Target, a bacterial PIN domain-containing protein: MPLYVLDTDHLSLLQRGNETIGTHLITVSPREIAITVVSLEEQLRGWLAVINKATTSEQRIKAYYRLKEITQGFSELNILDYNQQADKLFEQFRKEKIRIGTQDLRIACIVLAHNGVLLTRNLRDFSQVLGLQTQDWSV

Starting antibody Fv, numbered sequentially along each chain: VH: EVQLLESGGGLVQPGGSLRLSCAASGFIFSLYLMSWVRQAPGKGLEWVSAIFPVFDIIYYADSVKGRFTISRDNSKNTLYLQMNSLRAEDTAVYYCAKVNNSRFYWGQGTLVTVSS VL: DIQMTQSPSSLSASVGDRVTITCRASQSVGNRLNWYQQKPGKAPKLLIYAASNLESGVPSRFSGSGSGTDFTLTISSLQPEDFATYYCQQLNLSSGFTFGQGTKVEIK

Co-folded model of the target and the binder:
Amino acid sequence: MPLYVLDTDHLSLLQRGNETIGTHLITVSPREIAITVVSLEEQLRGWLAVINKATTSEQRIKAYYRLKEITQGFSELNILDYNQQADKLFEQFRKEKIRIGTQDLRIACIVLAHNGVLLTRNLRDFSQVLGLQTQDWSV
Amino acid sequence: EVQLLESGGGLVQPGGSLRLSCAASGFIFSLYLMSWVRQAPGKGLEWVSAIFPVFDIIYYADSVKGRFTISRDNSKNTLYLQMNSLRAEDTAVYYCAKVNNSRFYWGQGTLVTVSS
Amino acid sequence: DIQMTQSPSSLSASVGDRVTITCRASQSVGNRLNWYQQKPGKAPKLLIYAASNLESGVPSRFSGSGSGTDFTLTISSLQPEDFATYYCQQLNLSSGFTFGQGTKVEIK
Repeated sequence: MPLYVLDTDHLSLLQRGNETIGTHLITVSPREIAITVVSLEEQLRGWLAVINKATTSEQRIKAYYRLKEITQGFSELNILDYNQQADKLFEQFRKEKIRIGTQDLRIACIVLAHNGVLLTRNLRDFSQVLGLQTQDWSV
Repeated sequence: EVQLLESGGGLVQPGGSLRLSCAASGFIFSLYLMSWVRQAPGKGLEWVSAIFPVFDIIYYADSVKGRFTISRDNSKNTLYLQMNSLRAEDTAVYYCAKVNNSRFYWGQGTLVTVSS
Repeated sequence: DIQMTQSPSSLSASVGDRVTITCRASQSVGNRLNWYQQKPGKAPKLLIYAASNLESGVPSRFSGSGSGTDFTLTISSLQPEDFATYYCQQLNLSSGFTFGQGTKVEIK
């Protein structure tokens, strides 16, 4: 059974209630769904920015509450590690001058190391990563 | 084995409120989409609501939107349906369902009767 | 909303008969269609998922076919335990998870 790994954009769309991604998710087992630790990092960075921009007492209280909520939600997800195999693949692909962002390449390498299928809207960029299987569940 | 046990049904007057519970066991409750489906006596099945396992993303049928609230408590392995402003047409057996890979797995149901 | 229409609404058949029930969606649902059996006083039981896949423990005399808007449930040789009501259900979340009105299969 394939492991389907949401990239950061797919995760964000699902969090906002995207019905097309939601419909795809009901067709697979929850054990087949994962995210990478890089997507966790990217979401946390975004929430820290929201906290930093809060200018009222109410905004700060709400922002910290949402940070706590998001962290609790992540604890229930299958979060794939950036392991030694992923790092080895990352170093190899960097030498091959692949033109995708560093964080996207780390996501791709995690997915490869775990034999997953990356769920992304950016099929073109990820087609540069040899051996990576991709699908777009936003359509 | 999956077990779902609904409770909280009964007789209520129009305009009243009732809270249904569904106790779940035999699976990791927090991982699965949960749903309510109802069936009026002698009638067909009607989907009511669903709640996703991640970030509690929620959907309602138009017939109950604004009156019913689905929720879950993962620490208690329990699904809830809060039903407000009840109408006679809400009279039905209410089933709790676990959804896995498009497959609905059903409880035994609990009867809600709304009448004067 | 996607409306699901079953045909026939009821039928009478004998043990051993081949039974065919159809379900039509008001717009395409792809293969996102389930079939259920329900006996009086009982919860529905899943028979077929994703239009054509047989649920574990369901006898092979049950089969499903179709895609898009037109779907068929077939019972190749009706057995005494198959007298029940059958429902189709579409699983497109944007339209809810709507059911057909049911087909009652009776002994004759």

All structures and binding effects described here are computed estimates that await experimental confirmation.

## Step 1: Heavy position 32

Our calculations indicated that changing heavy tyrosine 32 to tryptophan was neutral toward complex formation. Both aromatic side chains rested against target Pro30 from CDR-H1, so the larger ring found no new partner. Heavy Asn101 gained a hydrogen bond to the backbone of target Ser29, but the starting design remained the best so far.

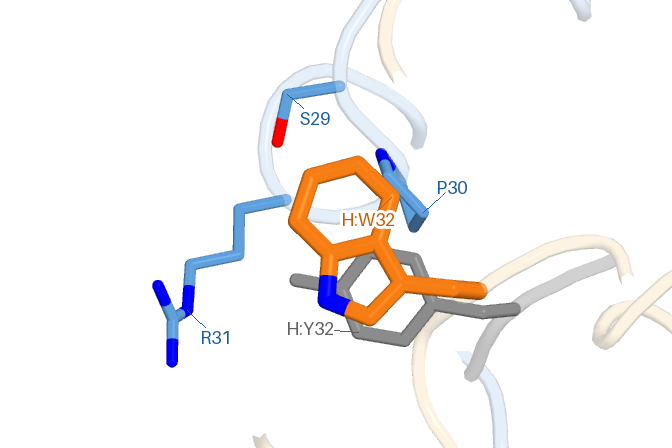
Heavy tyrosine 32 to tryptophan near target Ser29, Pro30 and Arg31, with the old side chain gray, the new one orange and target residues blue. Throughout, dashed lines are the polar contacts of just the one model drawn; the text counts only contacts that most of the models share.

## Step 2: Light position 32

With light arginine 32 changed to lysine, predicted binding came out about equal to that of the best design so far. Either long, basic side chain lay against target Thr23, suggesting that this CDR-L1 contact did not require a guanidinium group. Heavy Asn101 lost contact with target Thr27, and the substitution was not kept.

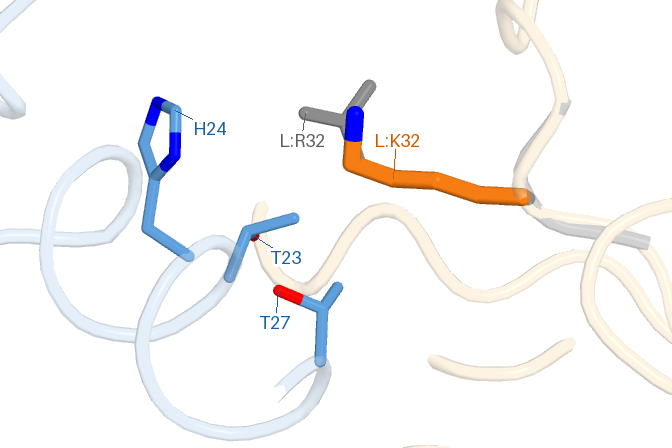
Light arginine 32 to lysine near target Thr23, His24 and Thr27.

## Step 3: Heavy position 59

With a substitution of heavy tyrosine 59 to threonine in place, predicted binding fell. From CDR-H2, the tyrosine had hydrogen-bonded to the backbone of target Gly17 and packed against target Glu19. Threonine was probably too short to reach them, although the variant could not be placed reliably. Tyrosine was retained.

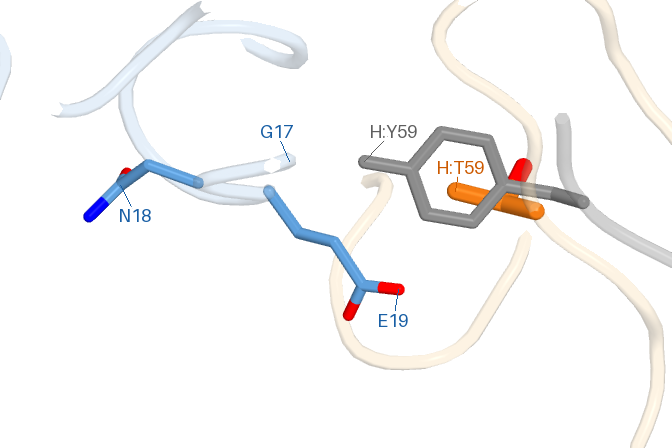
Heavy tyrosine 59 to threonine near target Gly17, Asn18 and Glu19.

## Step 4: Heavy position 30

Here, changing heavy serine 30 to glycine kept computed binding steady. The serine had only grazed target Glu76, so there was apparently little to lose. Glycine made no persistent contact, heavy Asn101 again lost target Thr27, and the substitution was set aside.

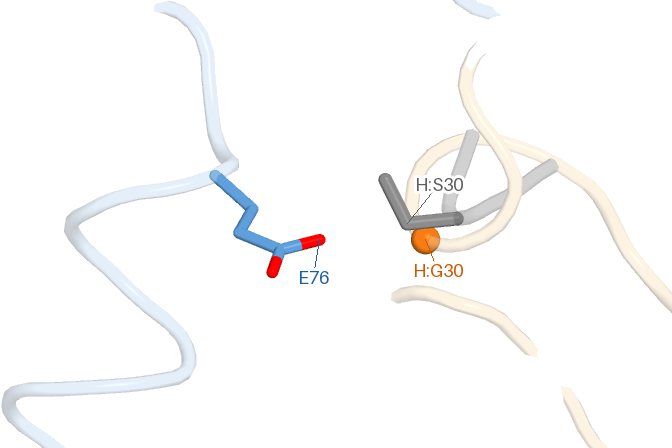
Heavy serine 30 to glycine near target Glu76.

## Step 5: Both CDR3 loops

Applied together, heavy valine 99 to threonine, light asparagine 92 to methionine and light leucine 93 to lysine were predicted to be detrimental to binding. Heavy Val99 and light Asn92 had made little or no contact, whereas light Leu93 had packed against target Gly22 and hydrogen-bonded through its backbone to target Thr23. A charge there may have been unwelcome, but the pose was uncertain and the three effects were inseparable. None was kept.

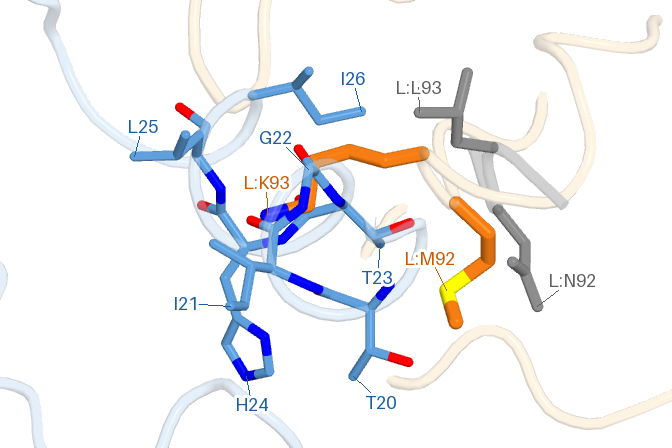
Light leucine 93 to lysine and asparagine 92 to methionine, overlaid on the earlier pose near target Gly22, Thr23 and Ile26.

## Step 6: Heavy 32 and light 91

The predicted consequence of heavy tyrosine 32 to histidine with light leucine 91 to glycine was a loss in binding. The original residues had covered target Pro30 and Ile26, respectively. Glycine would remove a hydrophobic partner of Ile26, though the histidine might also have contributed. No dependable pose emerged, and both substitutions were dropped.

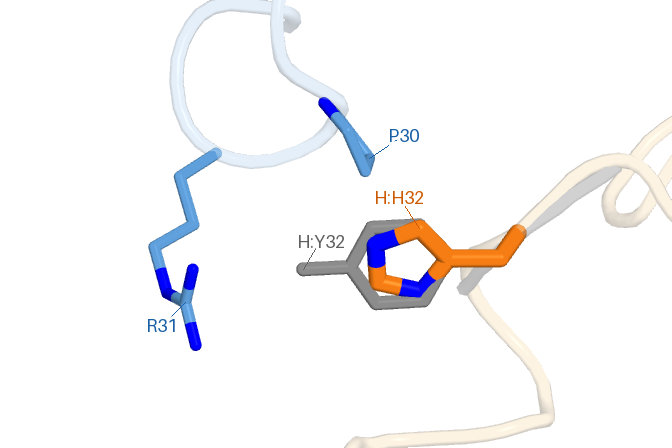
Heavy tyrosine 32 to histidine, overlaid on the earlier pose near target Pro30 and Arg31.

## Step 7: Light positions 91 and 93

Our calculations indicated that light leucine 91 to serine with light leucine 93 to isoleucine disfavored complex formation. Small, polar serine would cover target Ile26 poorly, and β-branched isoleucine might fit differently against target Gly22 and Thr23. Without a reliable pose or single substitutions, neither explanation could be singled out. Both leucines stayed.

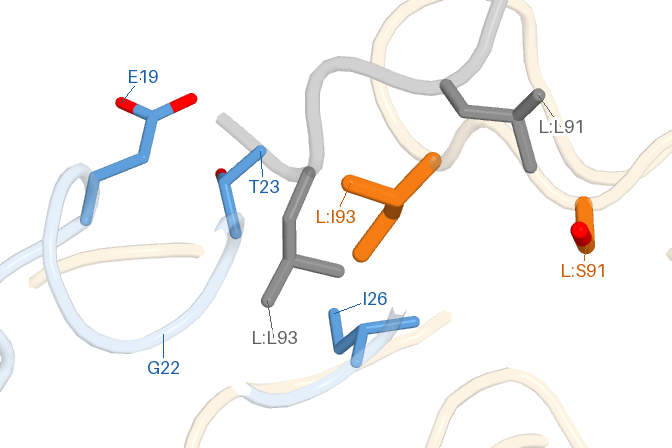
Light leucine 93 to isoleucine and leucine 91 to serine near target Glu19, Gly22, Thr23 and Ile26.

## Step 8: Heavy 32 and light 97

With heavy tyrosine 32 changed to tryptophan and light phenylalanine 97 to serine, predicted binding came out weaker, and the pair was discarded. The tryptophan alone had been neutral in step 1, which pointed to the serine. Light Phe97 had packed against target Ile26 from CDR-L3, so losing its nonpolar ring was the likely cause, although the variant's pose was unresolved.

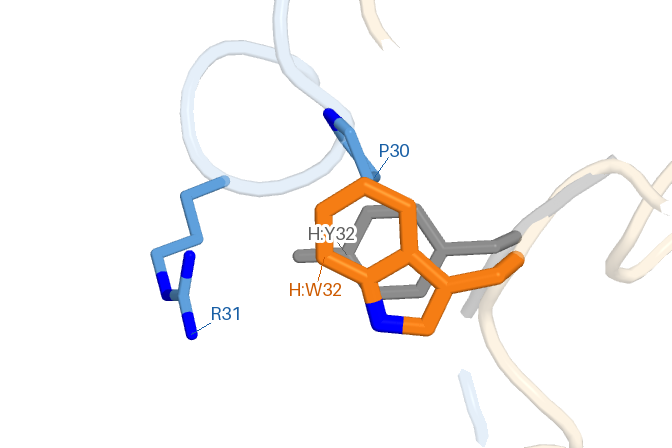
Heavy tyrosine 32 to tryptophan, overlaid on the earlier pose near target Pro30 and Arg31.

## Step 9: Heavy position 52

With heavy phenylalanine 52 changed to leucine, modelled binding stayed level. The ring had packed against target Gly22 and Ile26, while leucine merely brushed target Leu14 and Leu25. The contacts did not explain why this looser fit was tolerated. Phenylalanine was retained.

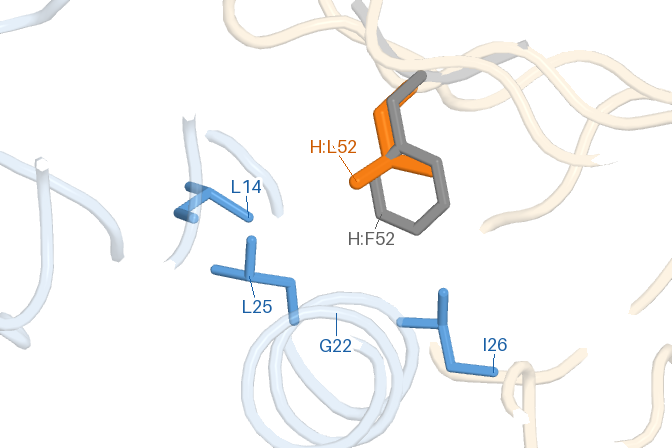
Heavy phenylalanine 52 to leucine near target Leu14, Gly22, Leu25 and Ile26.

## Step 10: Heavy position 102

Here, heavy serine 102 to valine left predicted binding about unchanged. This CDR-H3 serine had hydrogen-bonded to the backbone of target Ile26 through both its main chain and its hydroxyl. Valine could preserve only the former, hinting that the hydroxyl was dispensable, but its pose was too uncertain to confirm this. It was not adopted.

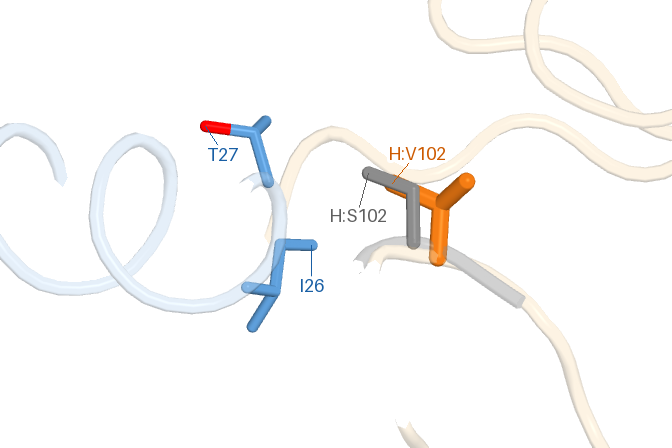
Heavy serine 102 to valine near target Ile26 and Thr27.

## Step 11: Heavy positions 59, 101 and 102

Applied to the heavy chain together, tyrosine 59 to lysine, asparagine 101 to glycine and serine 102 to glutamine were predicted to be beneficial for binding. Heavy Lys59 gave up the hydrogen bond to target Gly17 but, being long and positive, formed a salt bridge with target Glu19. Heavy Gly101 lost the asparagine's contacts with target Thr27 and Val28, while heavy Gln102 picked up Thr27. Both retained main-chain hydrogen bonds to target Ile26. No single substitution could be credited, and all three entered the best design so far.

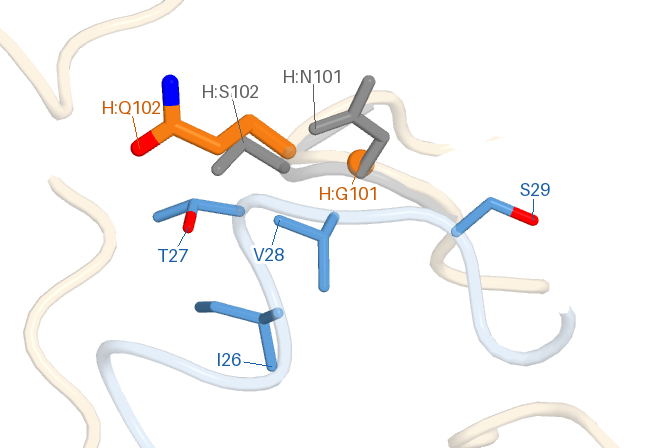
Heavy asparagine 101 to glycine and serine 102 to glutamine near target Ile26, Thr27, Val28 and Ser29.

## Step 12: Heavy positions 30 and 101

The computed consequence of heavy serine 30 to aspartate with heavy glycine 101 to histidine was a large loss in binding. Aspartate might have been repelled by target Glu76, and the histidine ring might have disturbed the main-chain hydrogen bond to target Ile26. No trustworthy pose was available to distinguish these possibilities, and neither substitution was kept.

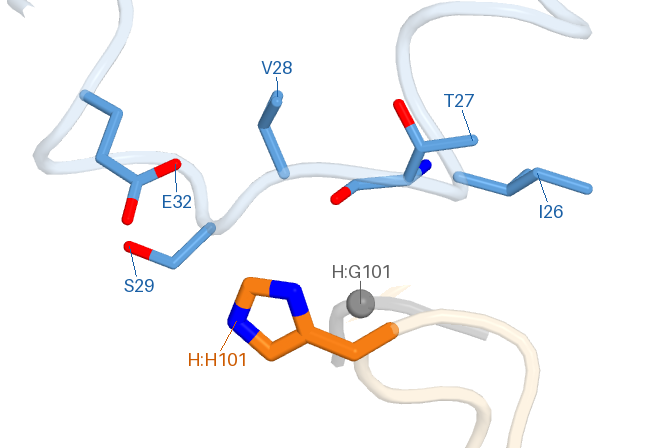
Heavy glycine 101 to histidine near target Ile26, Thr27, Val28, Ser29 and Glu32.

## Step 13: Heavy position 29

Our calculations indicated that heavy phenylalanine 29 to aspartate favored complex formation, and it was carried forward. Neither residue touched the target consistently. Elsewhere, heavy Leu33 and Phe52 gained contact with target Ile26, and heavy Phe55 traded target Gln15 for Leu25. Heavy Ile57 lost target Leu14, and heavy Gln102 lost target Thr27. Because a phenylalanine here usually anchors CDR-H1, the effect may have arisen indirectly through loop rearrangement.

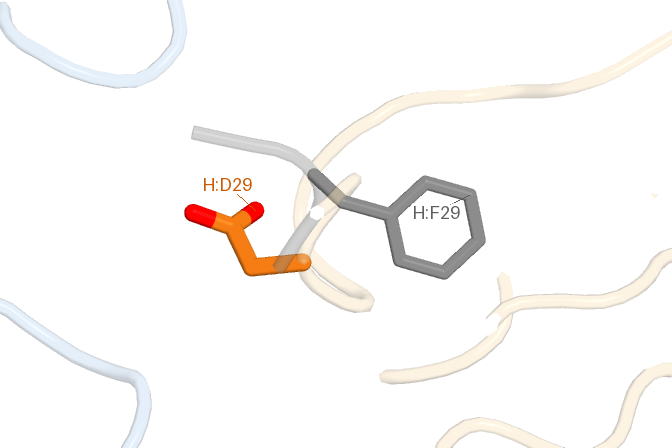
Heavy phenylalanine 29 to aspartate, with no target residue close enough to be drawn.

## Step 14: Heavy positions 59 and 101

With heavy lysine 59 returned to tyrosine and heavy glycine 101 to asparagine, predicted binding came out far stronger than for the best design so far, which this variant replaced. Heavy Tyr59 packed against target Gly17 and Glu19 in place of the salt bridge. Heavy Asn101 kept the main-chain bond to target Ile26, though not one that glycine had by then formed to target Val28.

Heavy Asp29, Ser30 and Leu31 gained contacts with target Pro30, Glu76 and Ile33, respectively, while heavy Phe55 and Ile57 lost some of theirs. Closer seating of CDR-H1 may have explained the gain, but the two reversions were not separated.

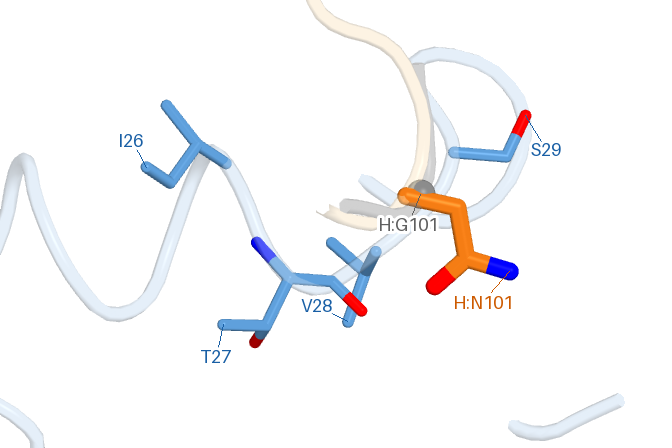
Heavy glycine 101 to asparagine near target Ile26, Thr27, Val28 and Ser29.

## Step 15: Heavy position 31

With heavy leucine 31 changed to alanine, predicted binding fell sharply. Leucine had spanned target Pro30, Ile33 and Leu77, whereas alanine reached only Pro30. A methyl group was apparently too small to fill this hydrophobic patch, and leucine was retained.

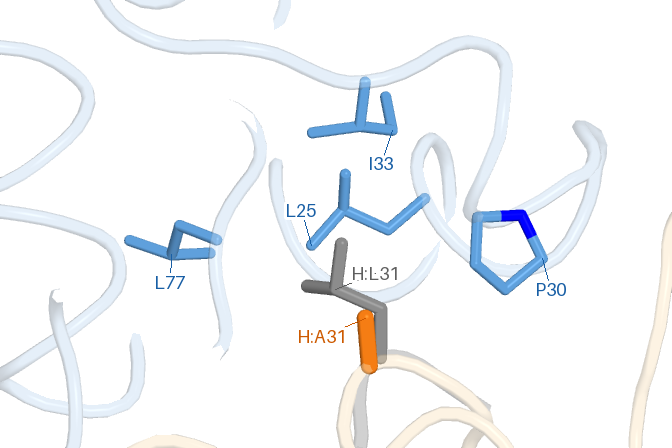
Heavy leucine 31 to alanine near target Leu25, Pro30, Ile33 and Leu77.

## Step 16: Heavy 54 and light 94

Here, heavy valine 54 to tryptophan with light serine 94 to isoleucine greatly lowered computed binding. Valine had contacted target Gly73 and Leu77, while tryptophan left Gly73 and spread over target Leu25, Pro30, Ile33, Glu76 and Leu77. Light Ile94, like serine, lay against target Glu19.

Although heavy Tyr59 regained its hydrogen bond to target Gly17, heavy Asp29 lost target Pro30 and heavy Ser30 lost its hydrogen bond and packing with target Glu76. The indole may have crowded CDR-H1, or the nonpolar isoleucine may have suited its acidic neighbor poorly. Both were rejected.

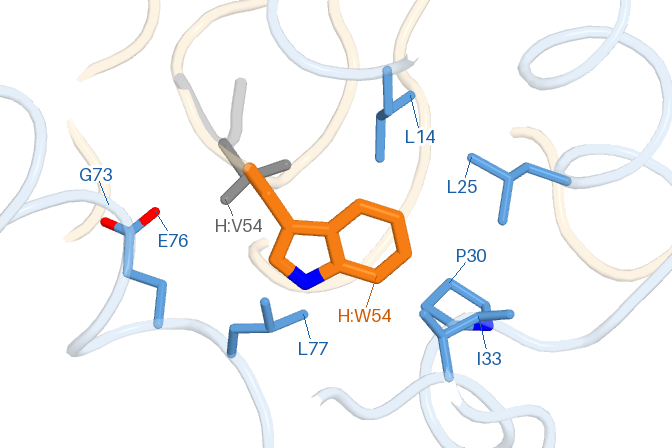
Heavy valine 54 to tryptophan near target Leu25, Pro30, Ile33, Gly73, Glu76 and Leu77.

## Step 17: Heavy positions 32 and 54

Applied together, heavy tyrosine 32 to aspartate and heavy valine 54 to leucine were predicted to benefit binding, and both were kept. Heavy Leu54 preserved the contacts with target Gly73 and Leu77. Heavy Asp32 only skimmed target Pro30, against which heavy Asn100 now packed, and heavy Asn101 gained a hydrogen bond to the backbone of target Ser29.

Heavy Ser30 moved its hydrogen bond from the side chain of target Glu76 to its backbone. Heavy Arg72 lost a salt bridge to that glutamate, and heavy Phe55 lost target Leu77. Removing the tyrosine ring may have let CDR-H3 approach more closely, but neither substitution was tested alone.

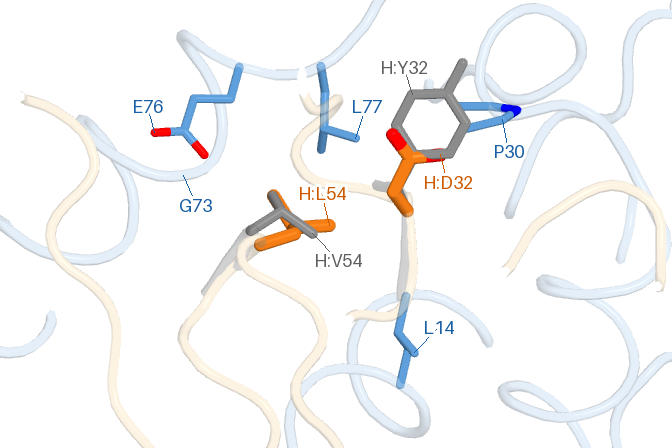
Heavy valine 54 to leucine and tyrosine 32 to aspartate near target Pro30, Gly73, Glu76 and Leu77.

## Final design and target preferences

The best design overall came from step 17: VH: EVQLLESGGGLVQPGGSLRLSCAASGFIDSLDLMSWVRQAPGKGLEWVSAIFPLFDIIYYADSVKGRFTISRDNSKNTLYLQMNSLRAEDTAVYYCAKVNNQRFYWGQGTLVTVSS VL: DIQMTQSPSSLSASVGDRVTITCRASQSVGNRLNWYQQKPGKAPKLLIYAASNLESGVPSRFSGSGSGTDFTLTISSLQPEDFATYYCQQLNLSSGFTFGQGTKVEIK

It had a confidently modelled interface and was predicted to bind far better than the start. It carried heavy Asp29, Asp32, Leu54 and Gln102, with the light chain unchanged.

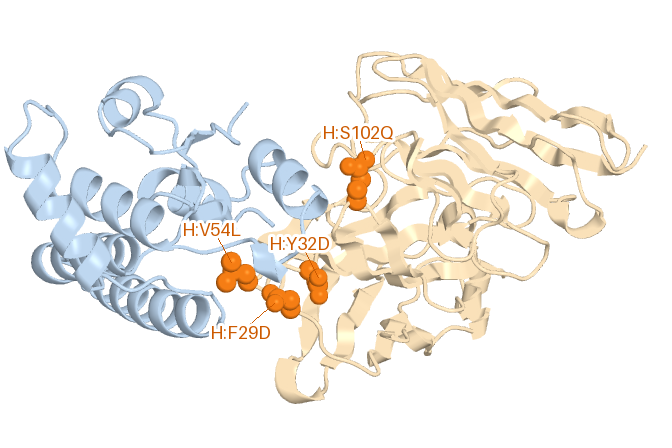
The final complex, with the target pale blue, the binder pale orange and side chains that differ from the start as orange spheres.

The predictions favored nonpolar coverage of two target regions. Target Ile26 was enclosed by heavy Leu33, Phe52 and Val99 and light Phe97. Target Pro30, Ile33 and Leu77 were covered by heavy Leu31, the residue most clearly supported by a single substitution, with a medium-sized aliphatic side chain at heavy 54 alongside.

Polar recognition relied largely on the target's backbone, which heavy Asn101 and Gln102 bound at Ile26, Val28 and Ser29, and heavy Ser30 at Glu76. The predictions also favored a long side chain, preferably tyrosine, at heavy 59 beside target Glu19, and aspartate over phenylalanine at heavy 29.

The substitutions to avoid, on these predictions, were alanine at heavy 31, threonine at heavy 59 and probably serine at light 97. Replacing light Leu91 or Leu93, or introducing heavy Asp30, His101 or Trp54 or light Ile94, was disfavored in combinations that left the individual effects unresolved.